Researcher: The target is a DUF4375 domain-containing protein from a Marinimicrobia bacterium.

Target sequence: MKKLIPILLTSFLCAQSGLSPVVAYWKTLNSSEKETFLFSYLTQVYETHTELKNSVGYGGFTEWYYNNRAELVYGIFDKLEDIKLSDLSKWVDEFYSYGEYANKPFFEALEFAYRFADAEGGSMYEKYENLKFEQIKPKSD

Starting minibinder: MSIRRKIKIYMIIILLEIMEEFMEDYKRYSDDDPDYVPDDGDDTDSPGSDLIMVLEVLLDMILDILFSD

Modeller: All the structures and outcomes here are computed predictions, not laboratory measurements.

Researcher: Is the binder replacement E56→L predicted to strengthen or weaken binding?

Modeller: It is predicted to weaken it. Binder E56, on helix 2, has no stable contact with the target, and with leucine there the binder cannot be placed reliably. The contacts don't explain why. The starting design remains the baseline.

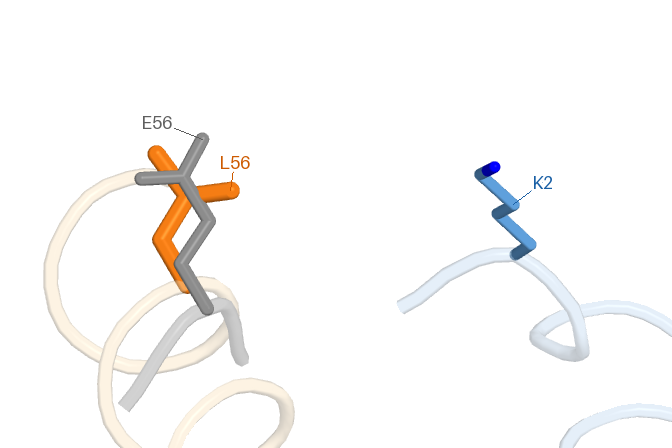
E56→L with target K2, showing the old side chain in gray, the new in orange and the target in blue. Each close-up shows one of several predicted models, with close polar atoms joined by dashes; the text counts only contacts that most of the models share.

Researcher: Do Y10→W and L15→D, together on helix 1, improve predicted binding?

Modeller: No, they make it worse. In the baseline, binder Y10 rests against target Y25, T36, F37 and S40, and binder L15 against target Q44. The new design has no dependable pose. The larger ring may not fit, or the new charge may be costly to bury, but the effects can't be separated.

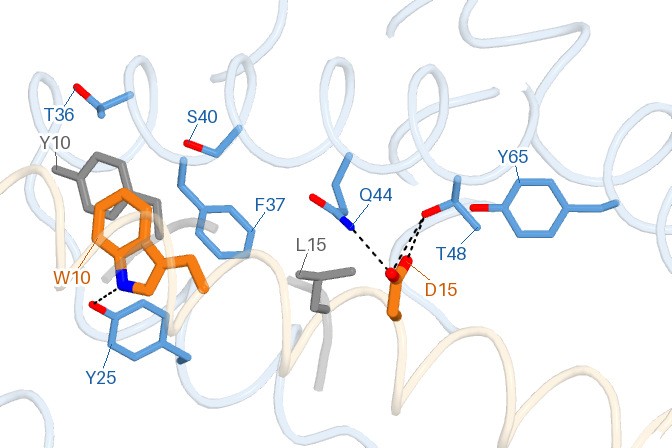
Y10→W and L15→D with target Y25, T36, F37, S40 and Q44.

Researcher: In the model, does M19→H tighten or loosen the complex?

Modeller: It loosens it. Binder M19, on helix 1, only grazes target T10, and with the more polar histidine the binder's placement becomes uncertain. So faint a contact hardly accounts for the loss.

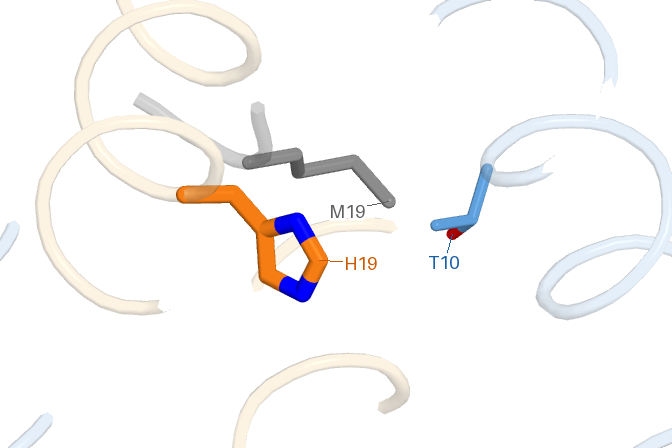
M19→H, overlaid on the baseline pose, with target T10.

Researcher: Is a design with E21→D and E56→S expected to bind worse?

Modeller: No, better, and it becomes the baseline. On helix 1, the shorter binder D21 keeps the salt bridge to target R69 and also meets target W64 as the pose shifts. Binder S56, like the glutamate before it, makes no lasting contact. The shorter acid may seat the helix better, but neither replacement can be credited alone.

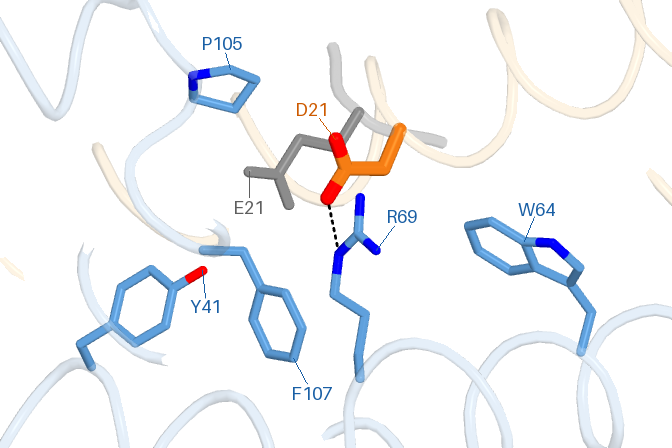
E21→D with target Y41, W64 and R69.

Researcher: Are I9→L and M61→Q together predicted to strengthen or weaken binding?

Modeller: Neither; predicted binding stays about the same, so they aren't kept. On helix 1, binder residue 9 trades a light touch on target Y25 for contact with target L4 and I7. On helix 2, binder M61 lies along target E47, T48 and E51, whereas glutamine sits against T48 and hydrogen-bonds to it.

The pose also shifts. Binder I3 reaches target E33, and binder K6 and I7 reach target Y25, but binder K6 loses its salt bridge to target E33 and binder Y10 leaves target T36 and F37. Gains and losses may cancel.

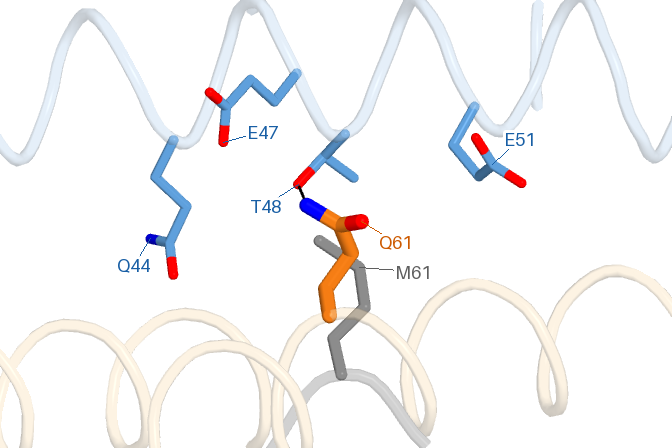
M61→Q with target Q44, E47, T48 and E51.

Researcher: Does D25→E, on helix 1, improve predicted binding?

Modeller: Yes, and it joins E21→D and E56→S in the baseline. Binder E25 retains the hydrogen bond and packing with target W64 and extends to target F61, although binder V54 loses touch with that ring. The extra methylene probably lets the side chain lie along both aromatics while its tip still accepts the hydrogen bond.

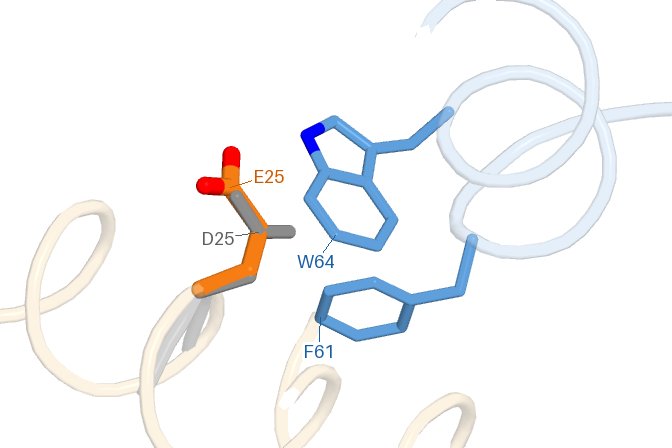
D25→E with target F61 and W64.

Researcher: Does M61→Q by itself tighten or loosen the modelled complex?

Modeller: It loosens it. Binder M61 leans on target T48 and E51, while glutamine instead hydrogen-bonds to target Q44. Binder I9 also loses target Y25. The polar bond apparently doesn't repay the lost nonpolar packing. The earlier neutral design with this glutamine included I9→L and lacked D25→E, so its cost may depend on context.

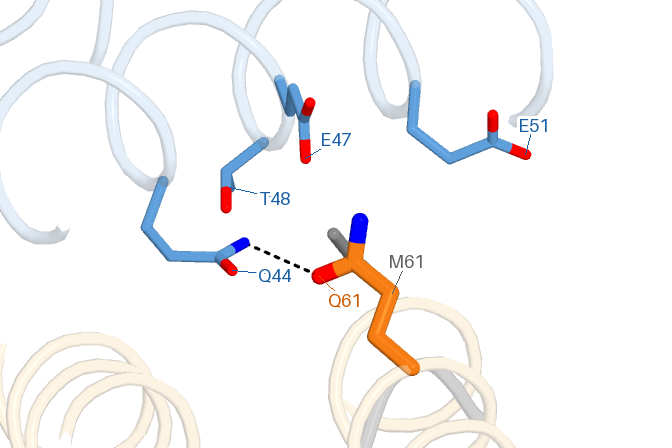
M61→Q with target Q44, T48 and E51.

Researcher: Is the design with I9→Y and V54→L expected to bind worse?

Modeller: Yes, worse. Binder Y9 touches target I7 and Y25, as isoleucine does in this baseline. On helix 2, binder residue 54 keeps target L52 but exchanges target V56 for F61. Both side chains grow and may fit less comfortably, though either could be responsible.

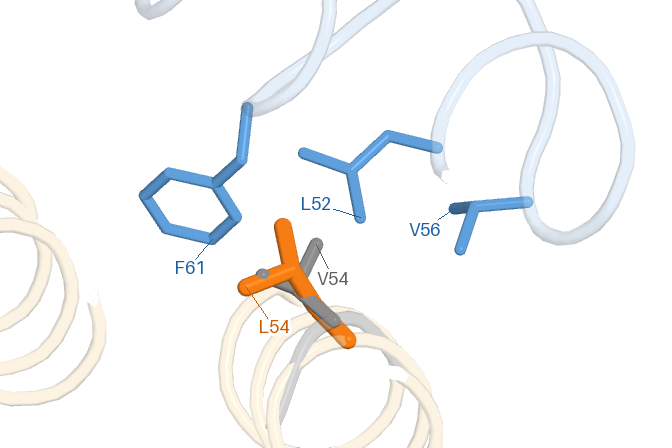
V54→L with target L52, V56 and F61.

Researcher: Is I9→L alone predicted to strengthen or weaken binding?

Modeller: Neither; predicted binding is much the same. Binder I9 nestles against target I7 and Y25, while leucine merely brushes Y25. That suggests close packing here contributes little. The baseline keeps isoleucine.

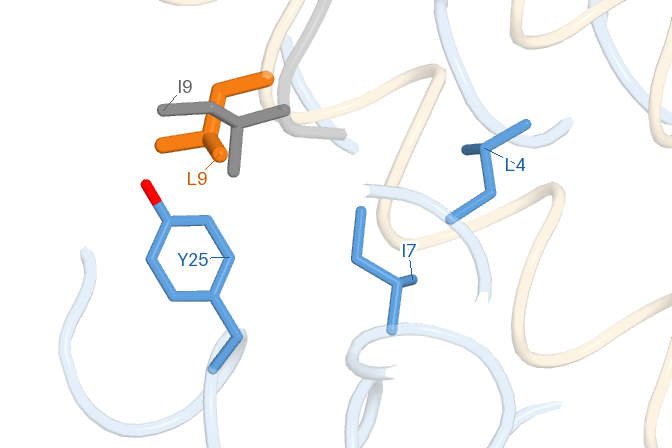
I9→L with target L4, I7 and Y25.

Researcher: Does I13→L, a turn further along helix 1, improve predicted binding?

Modeller: No, it's roughly neutral. Binder I13 sits among target I7, V22 and Y25. Leucine holds on to V22 and Y25 and meets target P21 in place of I7. This hydrophobic patch seems to accept a different shape of the same size.

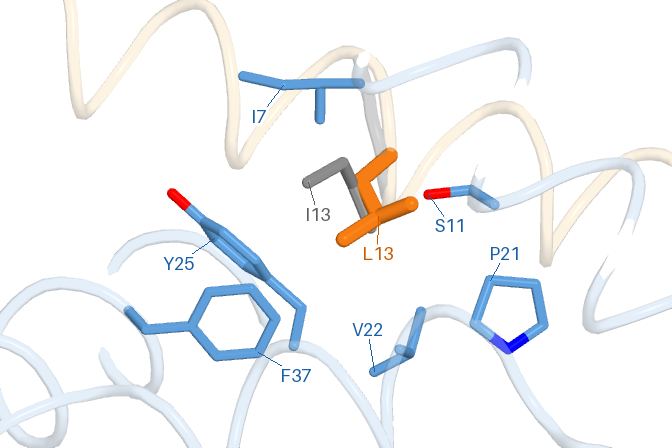
I13→L with target I7, P21, V22 and Y25.

Researcher: In the model, does V54→I tighten or loosen the complex?

Modeller: Neither; its modelled strength is essentially unchanged. Binder I54 preserves valine's contacts with target L52 and V56 and adds target F61. There appears to be room for another carbon, but an added contact need not bring a gain, and valine stays.

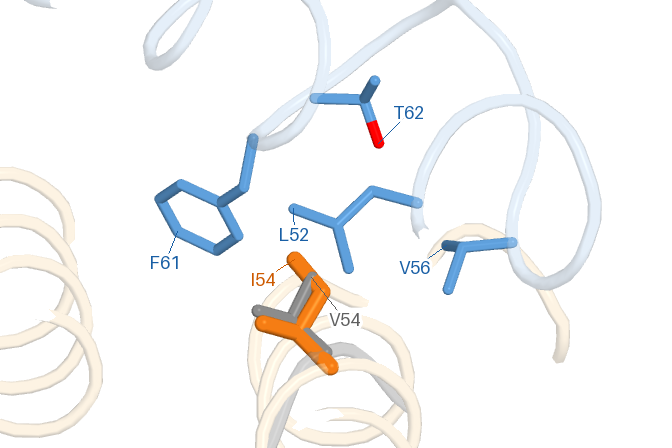
V54→I with target L52, V56 and F61.

Researcher: Is the I13→V design expected to bind worse?

Modeller: No, about equally. The smaller binder V13 no longer reaches target I7 but remains against target V22 and Y25. As with leucine, the contact with target I7 looks dispensable. The baseline is unchanged.

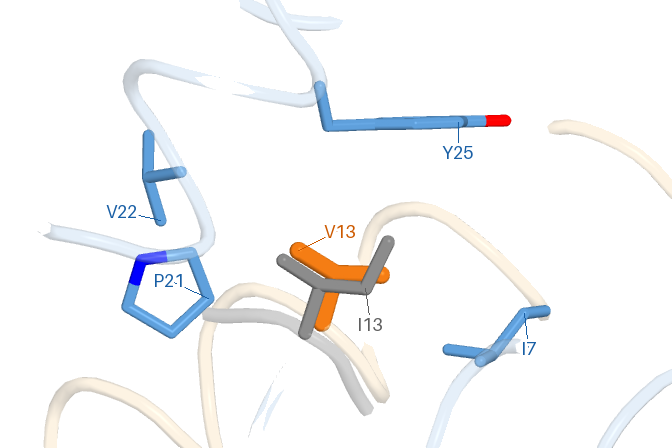
I13→V with target I7, V22 and Y25.

Researcher: Is M53→L, on helix 2, predicted to strengthen or weaken binding?

Modeller: Neither; the prediction stays about level. Methionine and leucine both cover target V56, so either nonpolar side chain seems adequate. Binder I12 also picks up target I7 without evident benefit, and the replacement isn't carried forward.

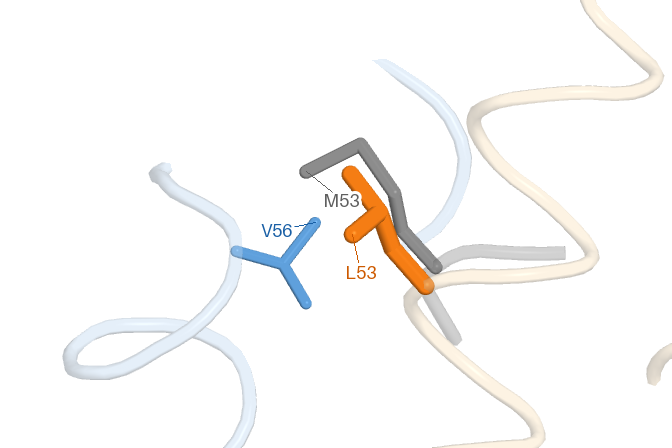
M53→L with target V56.

Researcher: Does I13→A improve predicted binding?

Modeller: No, it makes it far worse. Where binder I13 fits against target I7, V22 and Y25, alanine scarcely reaches V22. Since leucine and valine are tolerated, the likely requirement is enough hydrophobic bulk to cover this patch, which a lone methyl group can't supply.

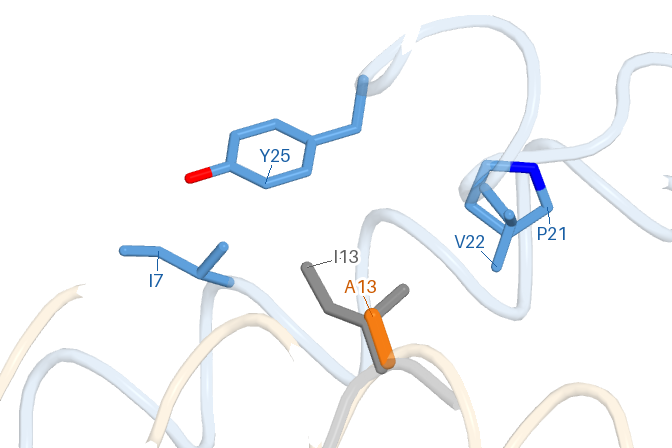
I13→A with target I7, V22 and Y25.

Researcher: Does P47→L tighten or loosen the modelled complex?

Modeller: Neither; it holds about as well. Binder P47, on helix 2, only skims target F61, and leucine makes fuller contact. Helix 1 already engages that ring, which may leave little to gain. Proline stays.

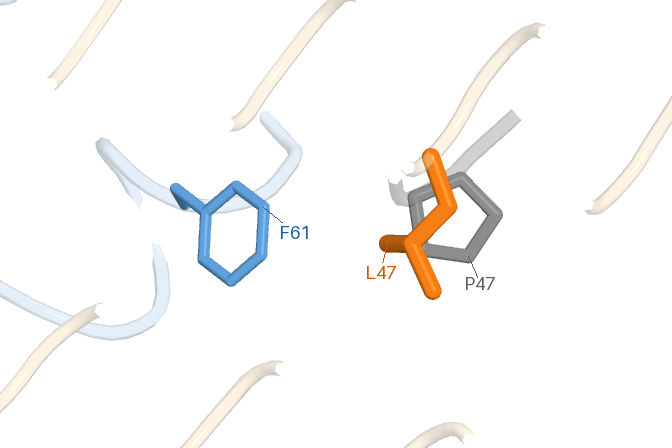
P47→L with target F61.

Researcher: Is the D21→K design expected to bind worse?

Modeller: Yes, far worse. Binder D21 forms a salt bridge with target R69, whereas lysine makes only glancing contact with target W64, R69 and P105. Binder F22 also loses target L52, and binder Y26 loses target F61. A positive charge facing arginine probably turns attraction into repulsion and unsettles the neighbouring packing.

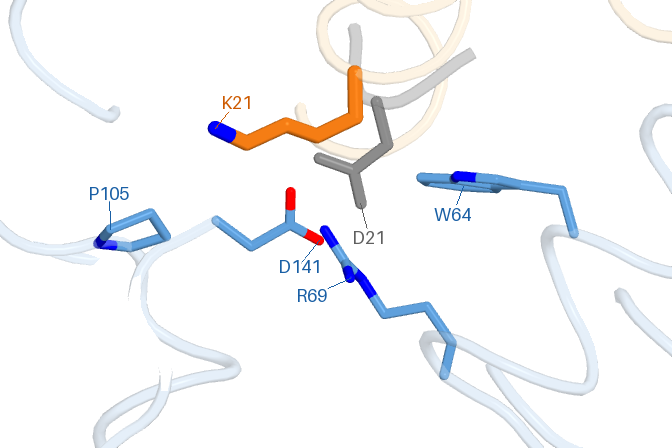
D21→K with target W64, R69 and P105.

Researcher: Is E17→D, on helix 1, predicted to strengthen or weaken binding?

Modeller: Neither; predicted binding hardly moves. The shorter acid stays against target V22 but gives up binder E17's hydrogen bond to target S20. That bond seems to add little, perhaps because water can satisfy both partners. The baseline keeps glutamate.

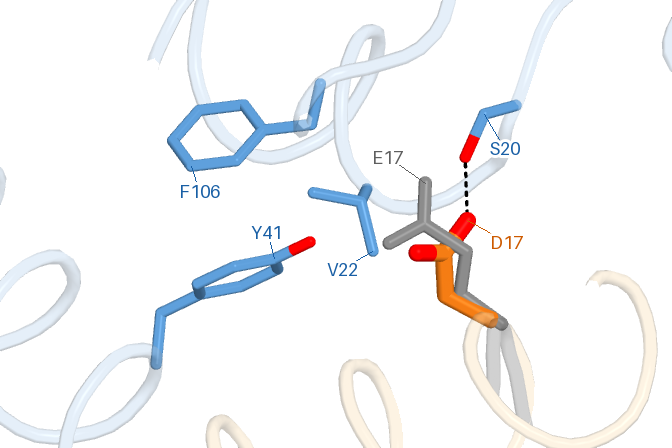
E17→D with target S20 and V22.

Researcher: Do I13→A and D21→T together improve predicted binding?

Modeller: No, they make it worse. Binder A13 again leaves target I7 and Y25 and only brushes V22. Binder T21 settles against target W64, with no salt bridge to target R69. The drop is milder than for I13→A alone. The pose shifts, which might cushion it, but that doesn't show threonine would help by itself.

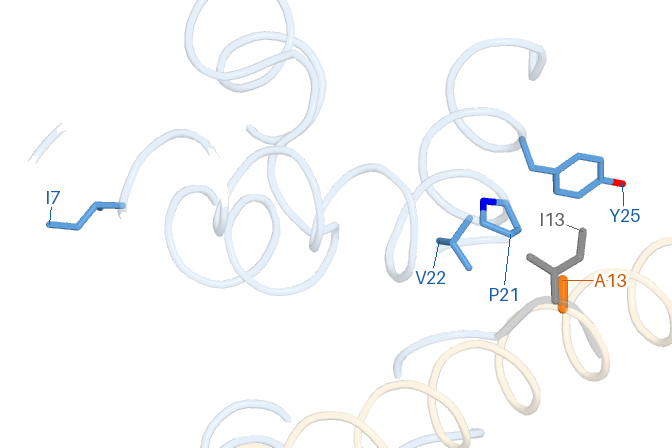
I13→A with target I7, P21, V22 and Y25.

Researcher: In the model, do Y10→L and L15→Q tighten or loosen the complex?

Modeller: They loosen it greatly. Binder L10 keeps target Y25 and F37 but lacks tyrosine's reach to target T36 and S40. Binder Q15 hydrogen-bonds to target Q44 in place of leucine's packing, and binder I9 loses target Y25. Losing the broad ring is a plausible cause, but the more polar residue 15 could also matter.

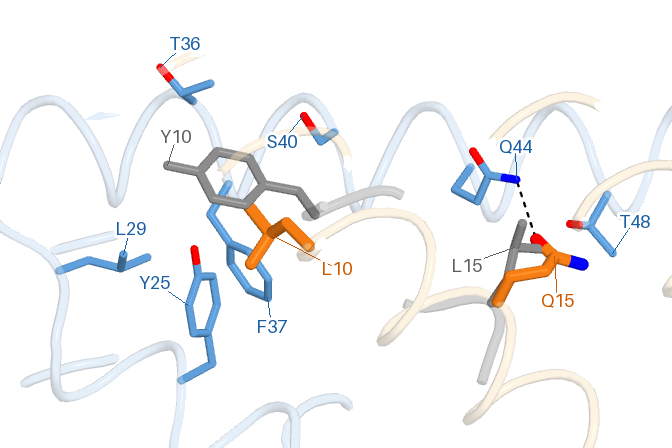
Y10→L and L15→Q with target Y25, T36, F37, S40 and Q44.

Researcher: Which design is best overall?

Modeller: The baseline carrying E21→D, D25→E and E56→S. It is predicted to bind far better than the starting design, and its interface is modelled with confidence.

Final sequence: MSIRRKIKIYMIIILLEIMEDFMEEYKRYSDDDPDYVPDDGDDTDSPGSDLIMVLSVLLDMILDILFSD

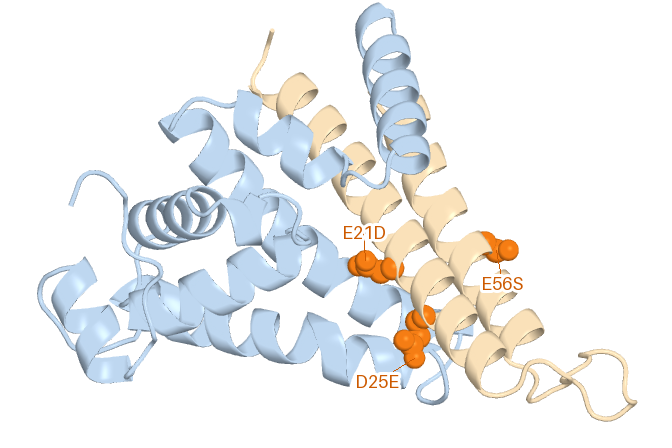
The whole final complex, with the target pale blue, the binder pale orange and binder D21, E25 and S56 as orange spheres.

Researcher: What does this target want from a binder?

Modeller: The predictions favor a largely hydrophobic face on helix 1, with acids in particular places. Binder position 13 needs an aliphatic side chain against target V22 and Y25, and valine, leucine or isoleucine will do. Position 21 suits an acid facing target R69, though aspartate's advantage over glutamate appears only alongside E56→S. Binder position 25 prefers glutamate to aspartate beside target F61 and W64, the only gain traced to a single replacement.

They also favor keeping binder Y10 against target Y25, T36, F37 and S40, and binder L15 against target Q44, although those two are only ever changed together. On helix 2, binder M61 suits target T48 and E51, while methionine or leucine at binder 53 and valine or isoleucine at 54 serve the patch around target L52 and V56.

The predictions argue against alanine at binder 13, lysine at 21, histidine at 19, leucine at 56, glutamine alone at 61, and tyrosine at 9 paired with leucine at 54. Extra contact with target F61 from helix 2 brings no predicted gain, and even binder residues that hardly meet the target can be costly to replace.